# Design review: a minibinder against a bacterial addiction module antidote protein

The starting design is a 69-residue minibinder that sets a four-stranded sheet and a helix against a bacterial addiction module antidote protein. All structures and effects on binding described here are computed, not measured.

Target sequence: MSTEFTDYDTSEYLENEQDIIAYLNAIAEYDDPALMQAALGNVAKARGMTQIAKDAGVGRESLYKSLSKDGNPSFQTIAKVIHALGGRLTIQAA

Starting design: PRRVRVPRPDGIPSAIFFEYDDGTVTVLVAEPDEPLRAFRAESTLDSLEEIAREFYRQEFGIDDIEIVN

Computed backbone of the complex, before any changes:
Amino acid sequence: MSTEFTDYDTSEYLENEQDIIAYLNAIAEYDDPALMQAALGNVAKARGMTQIAKDAGVGRESLYKSLSKDGNPSFQTIAKVIHALGGRLTIQAA
Amino acid sequence: PRRVRVPRPDGIPSAIFFEYDDGTVTVLVAEPDEPLRAFRAESTLDSLEEIAREFYRQEFGIDDIEIVN
């Protein structure tokens, strides 16, 4: 008996806080800043860039550009976005 | 949810597998330069580790993967 895998809409998955935090924490285990930046962008797009920017206290267009693959978001921006998503930064030993 | 993930050694795509209380599994294929891809699985089979190995076999043709929490 084999498992069937079907495409699923990422925006539907990333709608609730628990799934968002679980996703971001799993991404953090890769210890890869580019992957984390991409992950934050995916979450912001799924939740709505306007709402995330409002909650984080940053401009919407500035947030969009900084979280794109060519962006270079400041730590302040990343921390504000994580807080707006209901998370906080913690440090674990490797 | 319960979780496993596949690390990114050379040439192997990264993915994360979440199992929920209703038995569904969400698969997230995460590449830094590609859009996030999501899949749903309704396997009747056993462990999340077995689901991960089957996904990599089916999607990527890869049998030799490391699975971690």

Binder strands 1 to 3 cover a helical face that includes target Y13, Y23, A26, I27 and Y30. Strand 4 pairs with the target's N-terminal segment through backbone hydrogen bonds to T6 and Y8. Nearby, binder V27, A41, I51 and F55 surround target F5.

## I16W/F39H

I16W/F39H is predicted to bind far worse than the start. Binder I16 originally rests against target A26, I27 and Y30, while binder F39 lies along target T6 and D7. The variant cannot be placed reliably, so there are no new contacts to explain the loss.

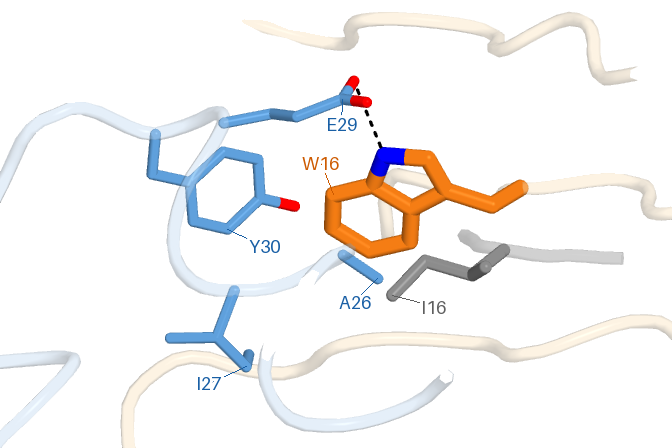
I16W beside target A26, I27, E29 and Y30, with the old side chain gray, the new one orange and target residues blue. Each close-up shows one of several predicted models, with close polar atoms joined by dashes; only those that persist from model to model count as bonds in the text.

## R5L/A38L

R5L/A38L is strongly disfavored by the calculation. In the start, binder R5 meets target E29 and Y30, and binder A38 sits against target Y8 and T10. This variant also lacks a dependable pose, leaving the cause unresolved.

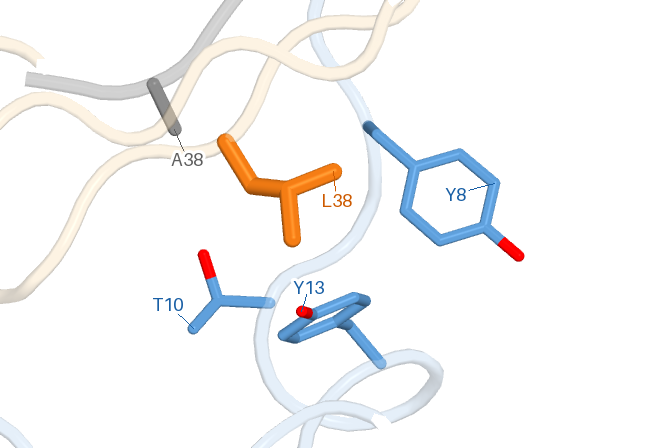
A38L with target Y8, T10 and Y13.

## A30L/A38T

A30L/A38T is predicted to improve binding and becomes the working design. On strand 3, leucine reaches target I27 and Y30, where alanine hardly met the surface. On strand 4, threonine preserves the backbone pairing, adds contact with target Y13 and hydrogen-bonds to target T10. The binder's L36 backbone also bonds to that threonine, although binder Y20 loses its bond to target Y13. Better nonpolar filling and the new hydrogen bonds could each contribute.

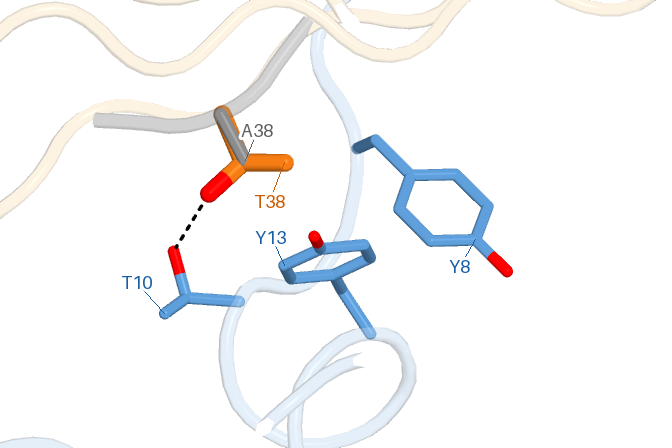
A38T with target Y8, T10 and Y13.

## R5V/F39R

R5V/F39R is predicted to diminish binding sharply relative to the working design. Binder R39 gains a salt bridge to target D7 and a hydrogen bond to the target's F5 backbone. On strand 1, however, valine keeps target Y30 but gives up E29, and binder R8 loses its salt bridge to target D32. Losses on this side may outweigh the gains along strand 4.

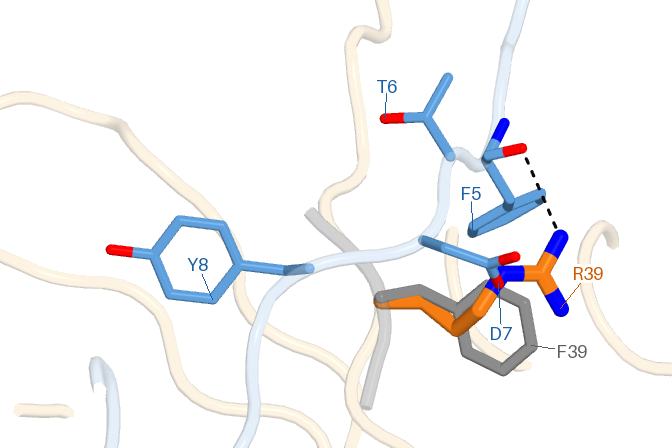
F39R alongside target F5, T6, D7 and Y8.

## L28F/D33Q

With L28F/D33Q, the binder is predicted to bind worse. Phenylalanine on strand 3 retains target Y13 and Y23 and adds L14, but the bond from binder L36 to target T10 disappears. Binder D33, in a loop, only grazes target K69, and glutamine finds no lasting partner. Either a bulkier ring or the loss of a negative charge near lysine could be responsible.

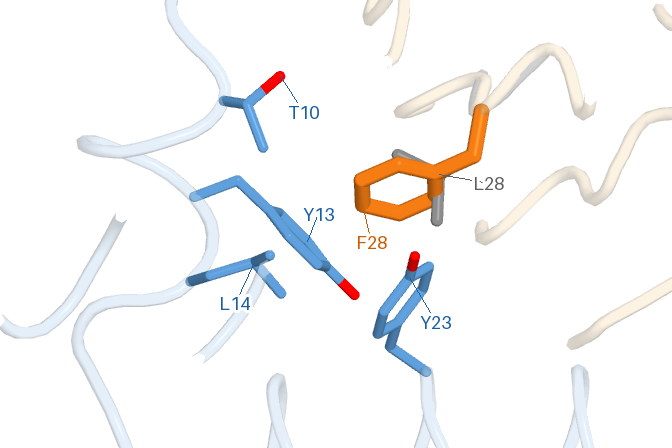
L28F among target T10, Y13, L14 and Y23.

## T26F/E54Q

T26F/E54Q is favored by the calculation, and both changes join the working design. Threonine on strand 3 touches only target Y13, whereas phenylalanine spans Y8 and Y13, plausibly suiting these aromatic neighbors. In the binder helix, glutamine replaces a scarcely engaged glutamate and hydrogen-bonds to target T3, including its backbone. Binder Y20 also recovers its bond to target Y13. The gain cannot be assigned to either change alone.

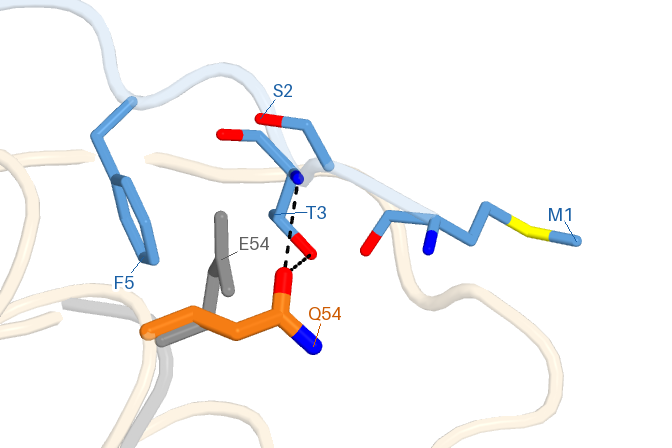
E54Q near target M1, S2, T3 and F5.

## R5K/F18Q

R5K/F18Q is predicted to impair binding severely. Lysine stays on target Y30 and forms a salt bridge with E29. On strand 2, binder F18 covers target Y13, A22, Y23 and A26, while glutamine offers only a hydrogen bond to Y13. Uncovering this largely nonpolar patch seems the likelier cause.

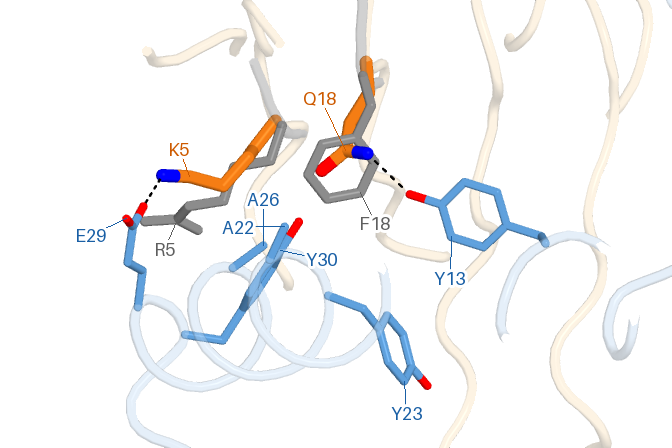
F18Q and R5K with target Y13, A22, Y23, A26, E29 and Y30.

## R3A/T38A

The calculation disfavors R3A/T38A. In the working design, binder R3 on strand 1 lies against target A26 and forms a salt bridge with E29; alanine does neither. Reverting binder position 38 preserves strand pairing but removes the contact with target Y13 and the hydrogen bonding to T10. Both losses may matter.

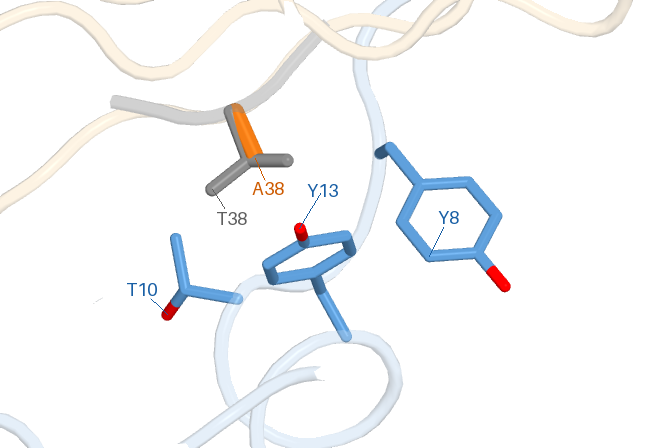
T38A with target Y8, T10 and Y13.

## I16W/R40Y

The I16W/R40Y variant is predicted to bind much worse. Tryptophan on strand 2 contacts target A26 and E29, abandoning isoleucine's hold on I27 and Y30. Tyrosine on strand 4 keeps the pairing with target T6 and contact with Y8, though a further hydrogen bond to T6 is lost. Both variants containing I16W fare badly, suggesting a poor fit for the large ring, but neither isolates it.

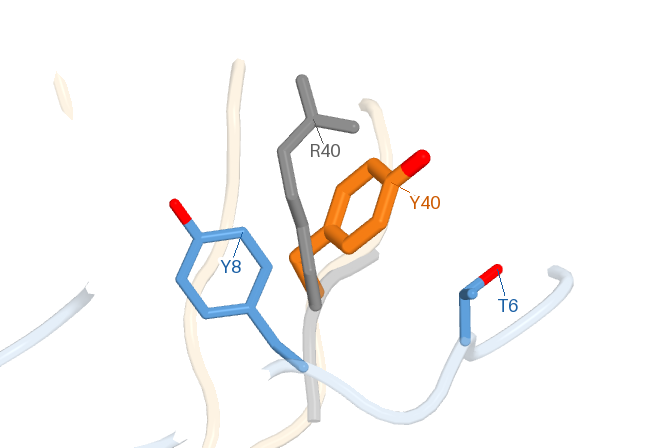
R40Y beside target T6 and Y8.

## Y20R/F55H

Y20R/F55H is heavily disfavored by the calculation. Tyrosine on strand 2 hydrogen-bonds to target Y13 and D19; arginine makes a salt bridge with D19 but no longer bonds to Y13. In the binder helix, histidine loses phenylalanine's contact with target F5. The new charge pair apparently cannot offset these losses.

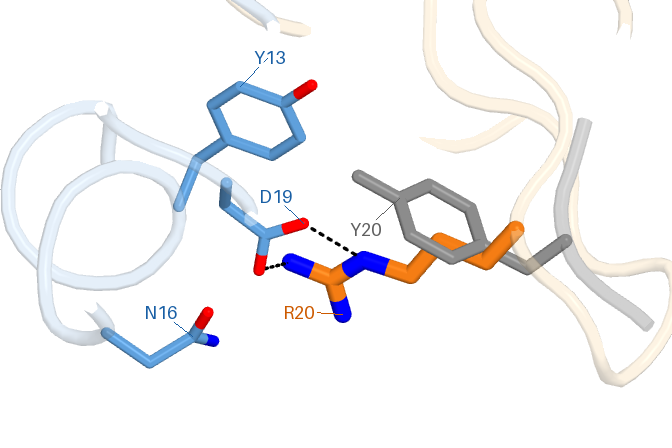
Y20R with target Y13, N16 and D19.

## P7V/F26T

P7V/F26T is predicted to diminish binding. Binder loop position 7 only brushes target Y30 with either side chain. Threonine at binder position 26 loses target Y8, and binder F18 and Y20 cease to lie against target Y13. This suggests that F26 supports an aromatic cluster, although removing proline could also affect the loop.

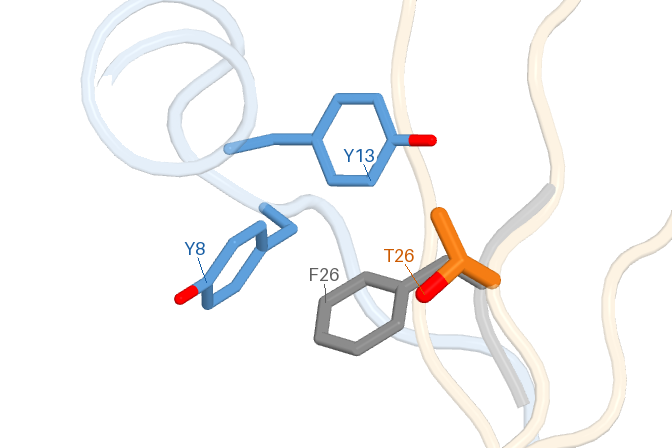
F26T beside target Y8 and Y13.

## F26V/L28W

F26V/L28W is predicted to impair binding greatly. Valine loses target Y13 and scarcely reaches Y8, while tryptophan meets the same target residues as leucine, Y13 and Y23. Binder V6 also loses its backbone hydrogen bond to target Y30. Extra bulk farther along strand 3 does not appear to substitute for the ring at position 26.

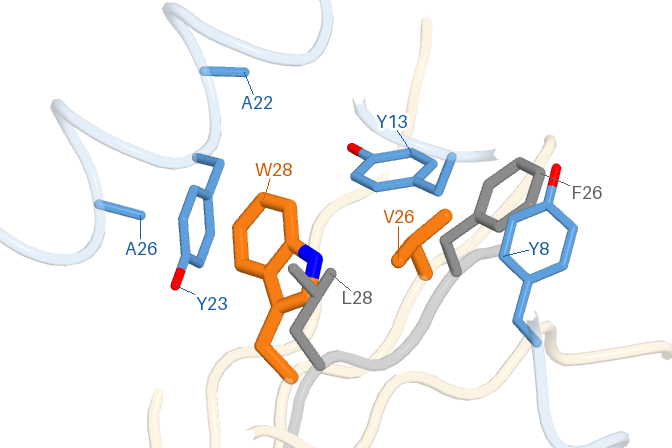
L28W and F26V with target Y8, Y13, A22, Y23 and A26.

## F26Y/Q58M

F26Y/Q58M is predicted to leave binding essentially unchanged and is not carried forward. Tyrosine spans target Y8 and Y13 as phenylalanine does. In the binder helix, methionine trades glutamine's hydrogen bond to the target's T3 backbone for nonpolar contact with F5. Both changes may be tolerated, or their effects may cancel.

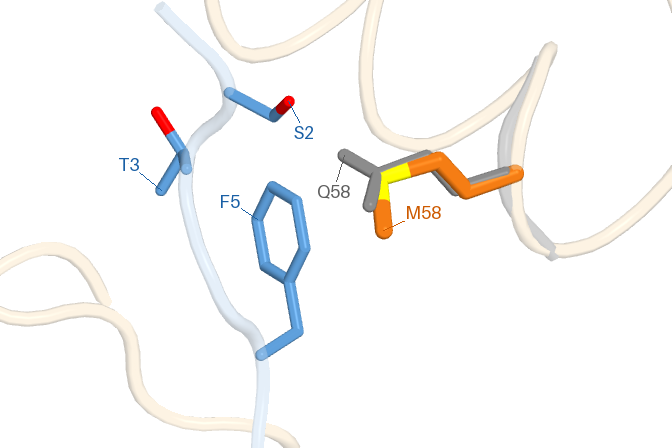
Q58M near target S2, T3 and F5.

## D10E/Y20H

D10E/Y20H is neither favored nor disfavored by the calculation, so the working design stands. Binder loop position 10 has no persistent partner before or after. Histidine keeps tyrosine's contact and hydrogen bond with target Y13 but releases D19, and binder Q54 loses its bonds to target T3. Those lost interactions therefore look dispensable in this setting.

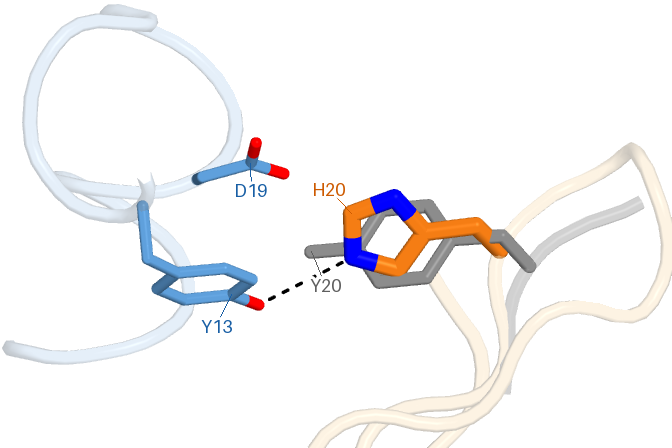
Y20H with target Y13 and D19.

## S14A/T38G

For S14A/T38G, the prediction is far worse binding. Alanine on strand 2 maintains serine's contact with target Y30. Glycine retains the backbone pairing with target Y8 but has no side chain to engage Y8, T10 or Y13. The empty space and glycine's low preference for strands make T38G the more plausible cause.

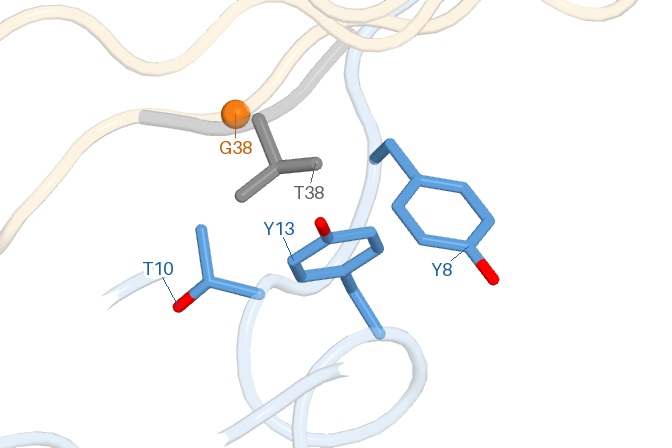
T38G with target Y8, T10 and Y13.

## R3T/R5L

The calculation strongly disfavors R3T/R5L. Both strand 1 positions lose target E29: threonine instead hydrogen-bonds to target Y30, and leucine meets Y30 and L35. The binder shifts, separating its I16 from target A26 and its F18 from target A22. The arginines may help position the sheet on the helical face.

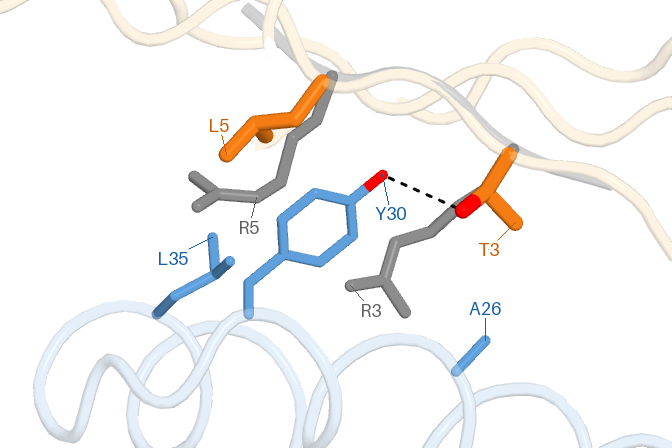
R5L and R3T with target A26, Y30 and L35, the old binder superimposed on the new pose.

## The design with T26F/A30L/A38T/E54Q

The best design overall carries T26F/A30L/A38T/E54Q. It is predicted to bind far better than the start, and its interface is modelled with confidence.

Final sequence: PRRVRVPRPDGIPSAIFFEYDDGTVFVLVLEPDEPLRTFRAESTLDSLEEIARQFYRQEFGIDDIEIVN

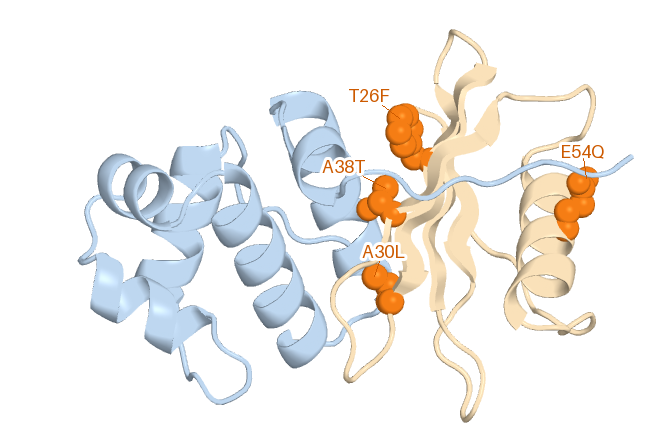
The whole final complex, with the target pale blue, the binder pale orange and side chains that differ from the start as orange spheres.

## What this target wants from a binder

The predictions favor a binder that pairs a strand with the target's N-terminal segment while covering its tyrosine-rich helical face. Because changes come in pairs, preferences at single positions remain inferences.

Along strand 4, binder positions 38 and 40 supply the backbone pairing. Threonine looks best among the residues tried at 38, offering a compact shape and a hydroxyl for target T10. Around target F5, the favored design keeps nonpolar binder residues, including F39, I51 and F55.

On the helical face, the predictions favor binder phenylalanine at 18, an aromatic ring at 26, and aliphatic side chains at 16, 28 and 30. Position 20 accepts tyrosine or histidine, each bonding to target Y13. Arginines are favored at binder positions 3 and 5, beside target E29; every variant replacing R5 is predicted to bind far worse.

The predictions argue against larger rings at binder positions 16 and 28, glycine or leucine at 38, small side chains at 26, and polar replacements for F18 or F55. New salt bridges do not rescue predicted binding in variants that give up established contacts.